# Fitting a nanobody to the glycine cleavage H protein

This site on the bacterial glycine cleavage system H protein poses a problem of mixed chemistry. Aliphatic and aromatic side chains lie among glutamines, serines and an exposed aspartate, so a binder must cover greasy surface without stranding the polar groups beside it. Every structure and outcome described here is computed, and none has been measured.

Target sequence: MPDLSGMRFSQSHEWVKTDGDSATVGITEYAQSQLGDVIYLELPNVGQTLEQGGKLGVIESVKAASDLYSPVAGQVSEVNQELKEHPEYVNQDPYGKGWIIKLAGVKDNSALFDAKAYDAFVQGQSGS

Starting nanobody: QVQLVESGGGLVQAGGSLRLSCAASERNLVGLVMGWFRQAPGKEREFVAAIDWTSGSTDYADSVKGRFTISRDNNKNTISLQMNSLKPEDTAVYYCAAVFGFFARDSEETYNHWGQGTQVTVSS

Predicted structure:
């Protein structure tokens, strides 16, 4: 199990790890398992401003496509270009190589789950 | 926790229209997929339509394409199903359903939250 301490999670199954006013964002192990084999991502532009819960891109698997939502507000500082040729990194290492974007100017991650609360949310799926 | 309340069912003549609504109790709907299923007496529940709350992306069963329209109202946390050109075969109990983050929108097994259902009866 990777160490998820210090990470926060959204109900739409994105994780965020902050360092000062910077953040890294991806999808959770649960999300990649439900999605199946990832084949394509539509990534945002560097410099783009995102709101909390704002659309950051699209992820497509052999089963379906889903929109991705930013768990925090900020400005896109990096996108993981490796995912253009290696979308499977999202499946193989969702918390590491499978990171999707990095944000700058991040101030607030309220209304997000810690790891324990996220695990309970996933098990319940009803928000209980 | 998500609680779903359907309304708008009733009796209508063939060729007529009805509009169903489903209100969701949840304040933060980011990532929520909502849909409509229906069950006629003696038949299995079948997919009708679904919408991703945040993106607005929609899916429809082939049997209702062109006649039914699913939509959302961000101000009221509701989805609607506009049903036009109704046929007697559309008679069923219509259920609202919801789930966060699942991708098989036409499969009832992925939905974790269900309303009580509303009866739609189409007379010939």
């Amino acid at each position: 199990m990777p160490d998820l301490s210090g990470m926060r999670f959204s109900q739409s199954h994105e994780w965020v790890k902050t360092d000062g006013d910077s953040a890294t964002v991806g999808i959770t192990e649960y999300a990649q398992s439900q999605l199946g084999d990832v084949i394509y991502l539509e990534l945002p532009n560097v410099g783009q401003t995102l709101e909390q819960g704002g659309k950051l891109g699209v992820i497509e698997s052999v089963k379906a496509a889903s929109d991705l939502y930013s768990p925090v507000a900020g400005q896109v500082s990096e996108v993981n270009q490796e995912l253009k040729e290696h979308p499977e990194y999202v499946n193989q290492d969702p918390y590491g190589k499978g990171w999707i974007i990095k944000l700058a100017g991040v101030k607030d991650n309220s209304a997000l789950f810690d790891a324990k609360a996220y695990d309970a949310f996933v098990q319940g799926q009803s928000g209980s | 926790q998500v609680q779903l309340v359907e309304s708008g069912g009733g009796l209508v003549q063939a060729g007529g229209s009805l509009r169903l609504s489903c209100a969701a109790s949840e304040r933060n709907l980011v990532g929520l997929v909502m849909g409509w299923f229906r069950q006629a007496p003696g038949k299995e529940r079948e997919f009708v339509a679904a919408i991703d709350w945040t993106s607005g992306s929609t899916d429809y069963a082939d049997s209702v394409k062109g006649r039914f329209t699913i939509s959302r109202d961000n101000n009221k946390n509701t989805i609607s199903l506009q049903m036009n050109s109704l046929k007697p075969e559309d008679t069923a109990v219509y259920y609202c359903a919801a789930v966060f983050g699942f991708f098989a929108r036409d499969s009832e097994e992925t939905y974790n939250h269900w309303g009580q259902g509303t009866q739609v009866t189409v007379s010939s």

Numbering runs sequentially along each chain, without an antibody scheme. In the starting model, the binder's CDR1 meets target Gln11, its CDR2 meets target Asp67 and Tyr69, and its CDR3 rests against target Gln11, Gln34, Phe121 and Gln125. All edits are to the binder, and each trial is compared with the working design, the best sequence so far.

## Trial 1

With Ser55 to Lys in CDR2 and Asn112 to Lys in CDR3, predicted affinity falls. Ser55 hydrogen-bonds to target Asp67, and Asn112 rests on target Gln125. Lysine might seem a natural partner for aspartate, but it is much longer than serine and may overshoot. The variant has no reliable pose in which to check this, and both edits are dropped.

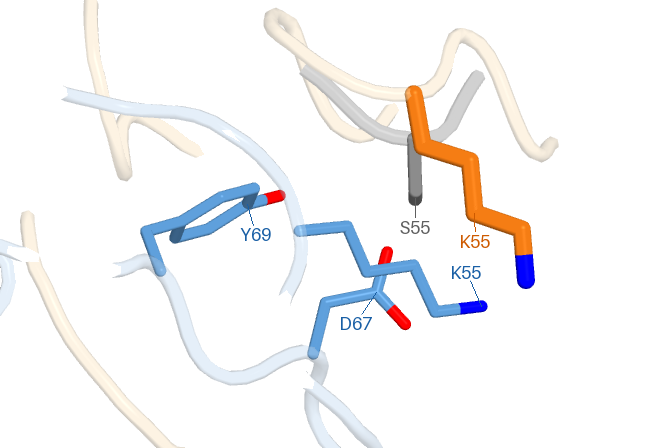
Ser55 to Lys near target Lys55, Asp67 and Tyr69, with the old side chain gray, the new one orange and target residues blue. Dashes in these pictures mark polar contacts in a single prediction; a bond that most other predictions lack is treated as absent in the text.

## Trial 2

The binder carrying Asn28 to Tyr in CDR1 and Asn112 to His roughly matches the working design in predicted binding. Tyr28 keeps the backbone hydrogen bond and packing with target Gln11 but loses asparagine's additional hydrogen bond. His112 extends from target Gln125 to Ser126, and binder His113 now touches Gln125 too. Loss and gain may cancel, and neither edit is kept.

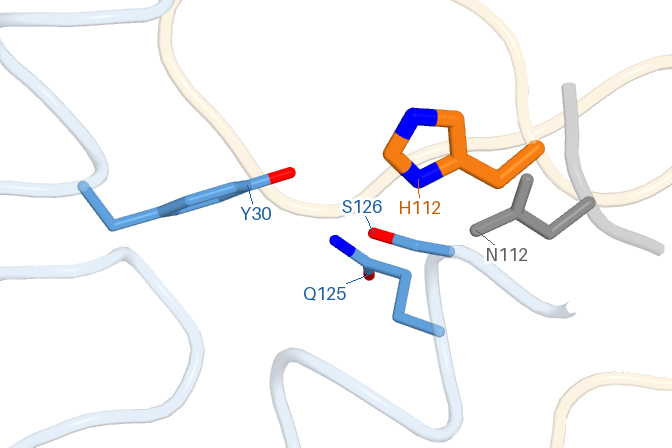
Asn112 to His beside target Tyr30, Gln125 and Ser126.

## Trial 3

Thr54 to Gly in CDR2, with Asn112 to His, leaves the predicted hold on the target tighter. Gly54 gives up most of threonine's contact with target Tyr69. His112 lies against target Gln125 and Ser126 and hydrogen-bonds to the Gln125 backbone. The ring's wider reach plausibly helps, though glycine may also relax CDR2. Both edits enter the working design.

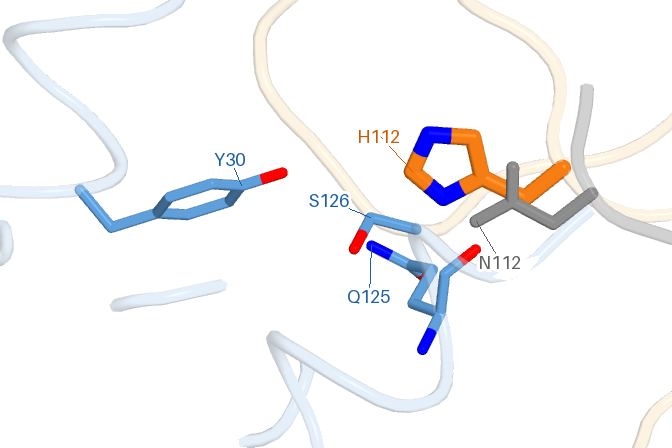
Asn112 to His with target Tyr30, Gln125 and Ser126.

## Trial 4

Following Leu29 to Phe and Gly31 to Ala in CDR1, plus Asp52 to Glu in CDR2, the modelled complex is far less stable. Leu29 only grazes target Gln11, and Gly31 grazes target Ser12 and Tyr69. Asp52 hydrogen-bonds to Tyr69 despite lying near the like charge of target Asp67. Every edit adds bulk, so crowding is possible, but the variant cannot be placed with confidence. All are discarded.

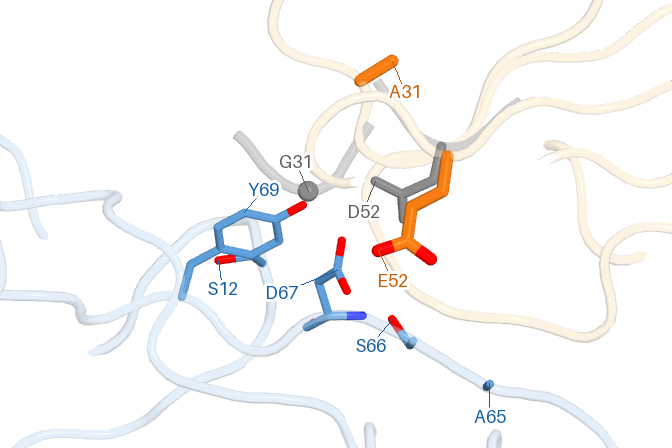
Asp52 to Glu and Gly31 to Ala, overlaid on the working design's pose near target Ser12, Asp67 and Tyr69.

## Trial 5

After Val30 to Leu in CDR1 and Arg105 to Tyr in CDR3, predicted affinity is about unchanged. Leu30 preserves valine's backbone hydrogen bond to target Gln11 and its packing on target Gly53 and Tyr69, and adds target Ser12. Position 105 only skims the target around Ala65 with either side chain. The working design stays as it is.

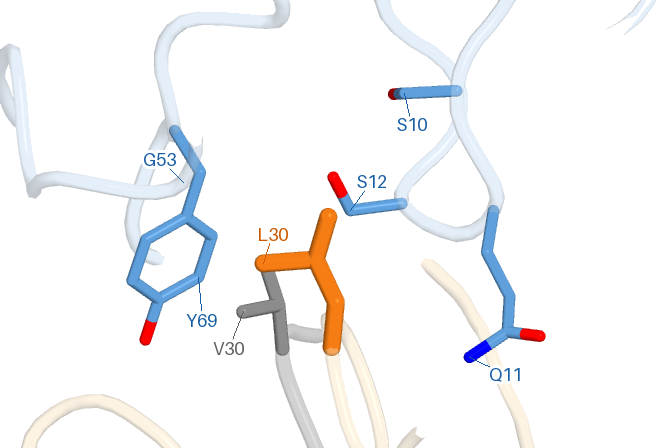
Val30 to Leu among target Gln11, Ser12, Gly53 and Tyr69.

## Trial 6

The sequence containing Val30 to Leu and, in CDR3, Phe103 to Gly is predicted to bind more tightly. Leu30 keeps valine's partners. Gly103 surrenders the ring's packing on target Tyr30 and Gln34, while binder Ser57 gains a hydrogen bond to target Asp67. Since Leu30 also appeared in the neutral trial 5, glycine is the likelier contributor, perhaps by letting the loop settle. Both edits are carried forward.

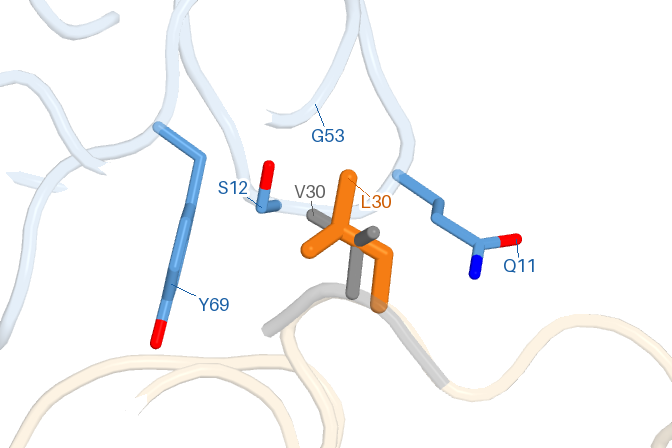
Val30 to Leu beside target Gln11, Ser12, Gly53 and Tyr69.

## Trial 7

With Leu29 to Met, Gly54 to Lys and, in CDR3, Phe102 to Met, predicted affinity rises. Met29 remains peripheral, while Lys54 restores packing on target Tyr69, as a long aliphatic stem can against a ring. Met102 occupies the largely hydrophobic patch of target Ile27, Ala31, Leu35, Ser66 and Leu68, shedding phenylalanine's packing on His13, Gln34 and Ile59. A flexible chain may fit here with less strain, although the edits are not separated. All three are kept.

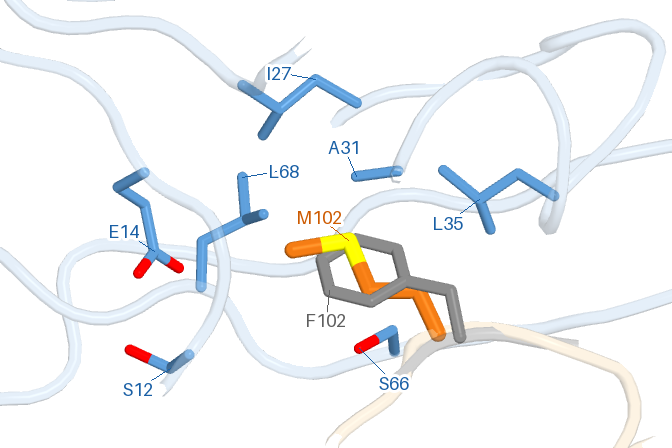
Phe102 to Met among target Ile27, Ala31, Leu35, Ser66 and Leu68.

## Trial 8

The binder carrying Gly101 to Leu, Gly103 to Phe and Arg105 to Met, all in CDR3, falls far short of the working design in predicted binding. Both glycines touch the target only lightly, but Arg105 by now forms a salt bridge with target Asp67, which methionine cannot make. Losing that charge and stiffening the loop could each hurt. No dependable pose emerges, and the edits are dropped.

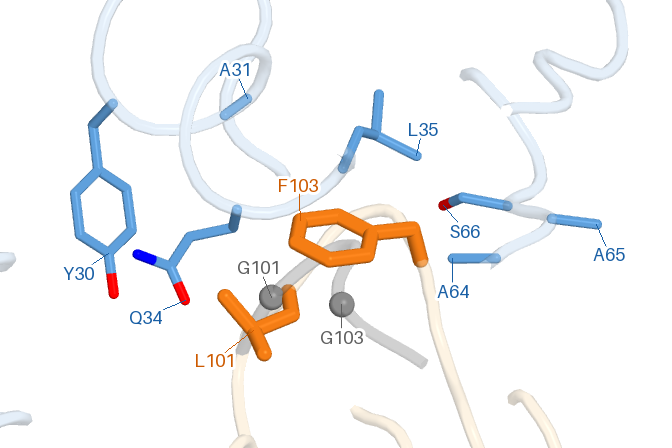
Gly103 to Phe and Gly101 to Leu, overlaid on the working design's pose near target Tyr30, Gln34 and Ser66.

## Trial 9

Lys54 to Asn with Met102 to Phe leaves the predicted hold much looser. Asn54 still lies on target Tyr69, and Phe102 fills the same patch as methionine, though without reaching target Leu68. Such modest contact changes do not explain so large a drop. Lysine's charge, on a loop facing target Asp67, may be missed. Neither edit is retained.

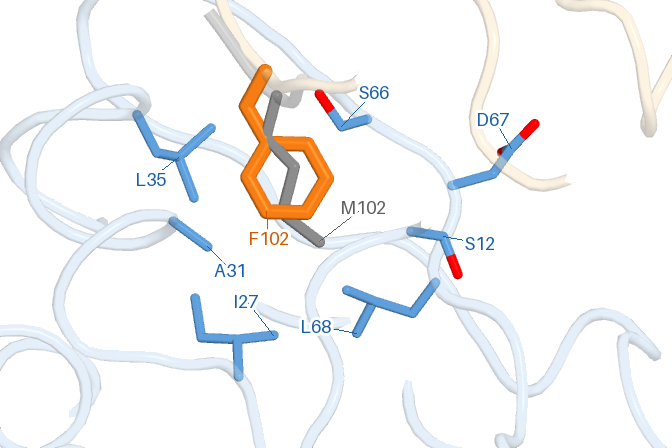
Met102 to Phe among target Ile27, Ala31, Leu35, Ser66 and Leu68.

## Trial 10

Following Met102 to Phe and His112 to Val, the modelled complex is less stable. Phe102 keeps methionine's packing partners and adds target His13, while the shorter Val112 retains target Gln125 but loses Ser126. Both trials that restore Phe102 lose ground, which suggests that methionine suits the patch better, though neither tests it alone. The working design is unchanged.

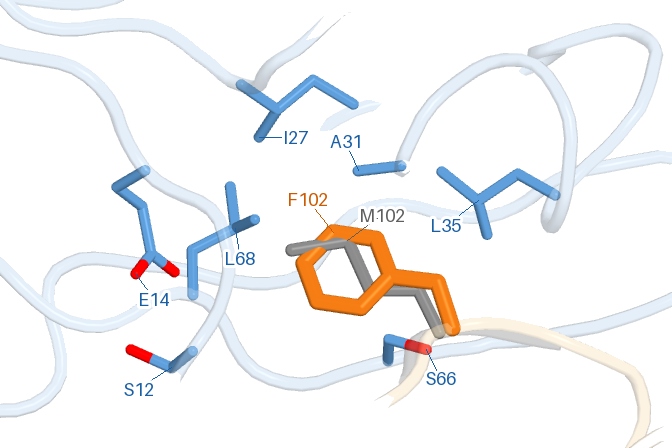
Met102 to Phe with target Ile27, Ala31, Leu35, Ser66 and Leu68.

## Trial 11

After Gly31 to Ser, Ser55 to Tyr and, in CDR3, Ala104 to Glu, predicted affinity is sharply reduced. Gly31 lightly touches target Ser12, and Ala104 skims target Lys63 and Ala64. Ser55 hydrogen-bonds to target Asp67 and makes a backbone hydrogen bond with Tyr69. As in trial 1, a large replacement may not fit there, but the pose is too uncertain to tell. None of the edits is kept.

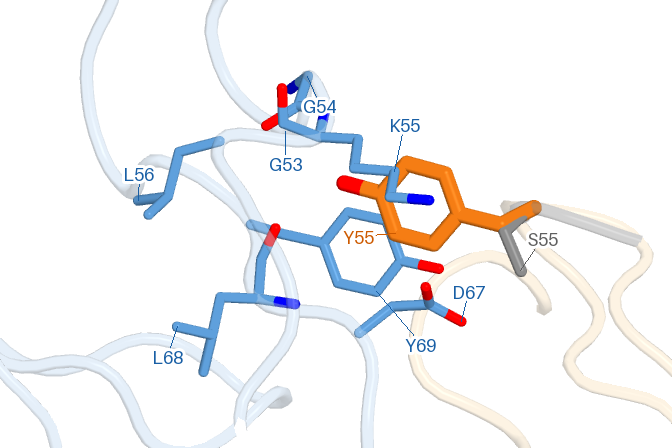
Ser55 to Tyr, overlaid on the working design's pose near target Lys55, Asp67 and Tyr69.

## Trial 12

The sequence containing Leu30 to Ile and His112 to Phe is predicted to bind more tightly. Ile30 keeps the backbone hydrogen bond to target Gln11 and the packing on target Gly53 and Tyr69. Phe112 covers target Gln125 and Ser126, as histidine does. The unchanged partners leave the gain unexplained, although a less polar ring may be cheaper to shield from water. Both edits join the working design.

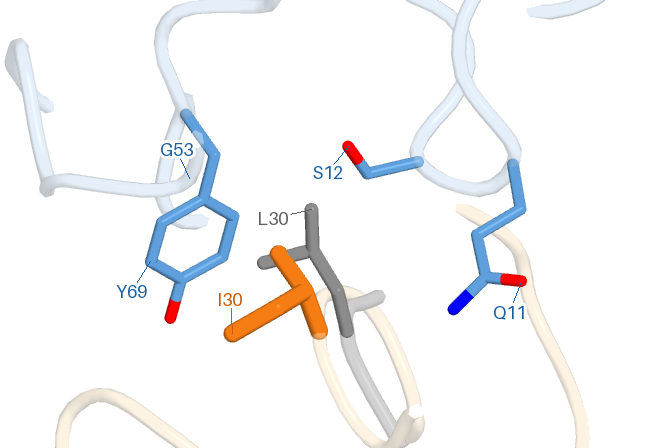
Leu30 to Ile among target Gln11, Ser12, Gly53 and Tyr69.

## Trial 13

With Asn28 to Gly, Ile30 to Pro and Gly31 to Arg, predicted affinity falls steeply. Asn28 and Ile30 both hydrogen-bond to target Gln11. Glycine removes the asparagine amide, proline has no backbone NH to donate, and arginine adds bulk near target Ser12 and Tyr69. Any of these could disrupt CDR1, and the model finds no convincing placement. All are discarded.

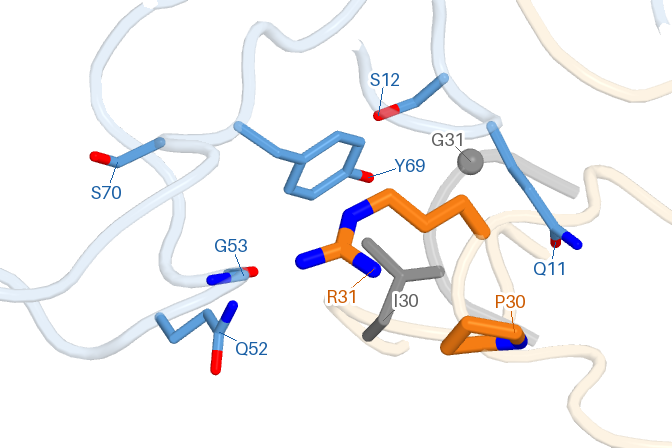
Gly31 to Arg and Ile30 to Pro near target Gln11, Ser12, Gly53 and Tyr69.

## Trial 14

The binder carrying Gly101 to Lys and Phe112 to Leu greatly underperforms the working design in predicted binding. Where glycine barely meets the target, Lys101 packs on target Ser66 and Tyr69 and hydrogen-bonds with His13 and the Asp67 backbone. Leu112 keeps phenylalanine's partners, and binder Val99 gains target Gln125. However, binder Met102 loses its packing on target Ile27 and Ser66 and its backbone hydrogen bond with Gln34. Lysine seems to win contacts by displacing a more valuable neighbour. Both edits are dropped.

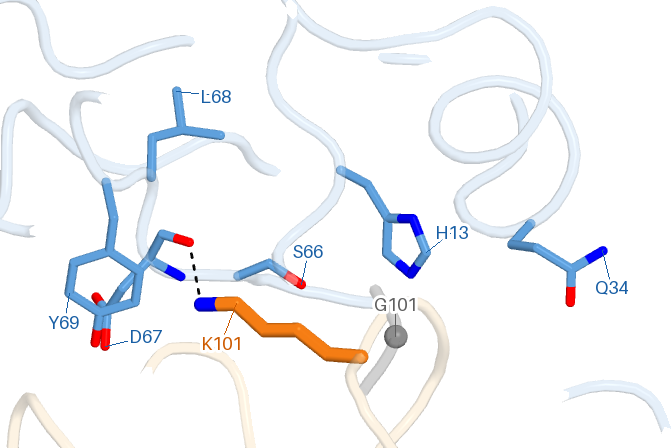
Gly101 to Lys among target His13, Ser66, Asp67 and Tyr69.

## Trial 15

Phe100 to Ile in CDR3, with Phe112 to Leu, leaves the predicted hold far looser. Phe100 packs on target Gln11, Phe121 and Gln125 and makes backbone hydrogen bonds with target His13 and Gln125. Branched isoleucine probably cannot replace that flat ring, but no trustworthy pose results. Leu112 also appears in trial 14 and may share responsibility. Neither edit is kept.

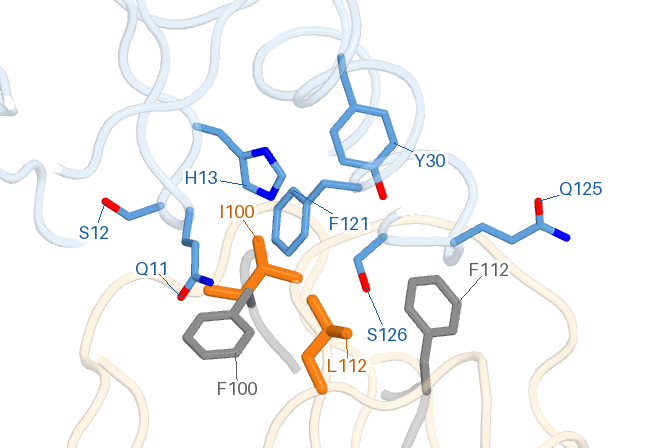
Phe100 to Ile and Phe112 to Leu near target Gln11, Phe121, Gln125 and Ser126.

## The final design

The best design overall comes from trial 12 and carries Met29, Ile30, Lys54, Met102, Gly103 and Phe112. It is predicted to bind far better than the start, with a confidently modelled interface.

Final nanobody: QVQLVESGGGLVQAGGSLRLSCAASERNMIGLVMGWFRQAPGKEREFVAAIDWKSGSTDYADSVKGRFTISRDNNKNTISLQMNSLKPEDTAVYYCAAVFGMGARDSEETYFHWGQGTQVTVSS

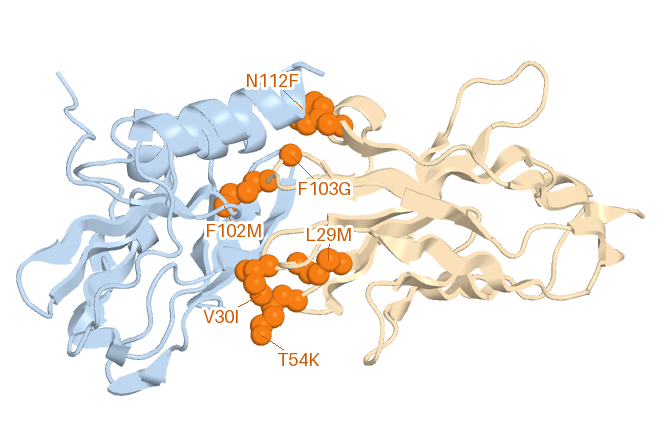
The final complex, with the target pale blue, the binder pale orange and the side chains that differ from the start as orange spheres.

## What this target wants

In CDR3, the predictions favor aromatic rings at binder position 100, against target Phe121, and at 112, across target Gln125 and Ser126. They favor flexible methionine at 102 for the patch around target Ile27, Leu35 and Leu68, flanked by glycines at 101 and 103, with Arg105 pairing with target Asp67.

In CDR1, they favor Asn28 and an aliphatic residue at 30, both hydrogen-bonding to target Gln11. In CDR2, Asp52 and Lys54 engage target Tyr69, while small, polar Ser55 meets Asp67.

The predictions argue against side chains at binder positions 31 and 101, bulk at 55, proline at 30 and the loss of either CDR3 ring. These preferences are inferred from combined edits. Extra contacts alone do not ensure better predicted binding, particularly when they unsettle a neighbouring residue.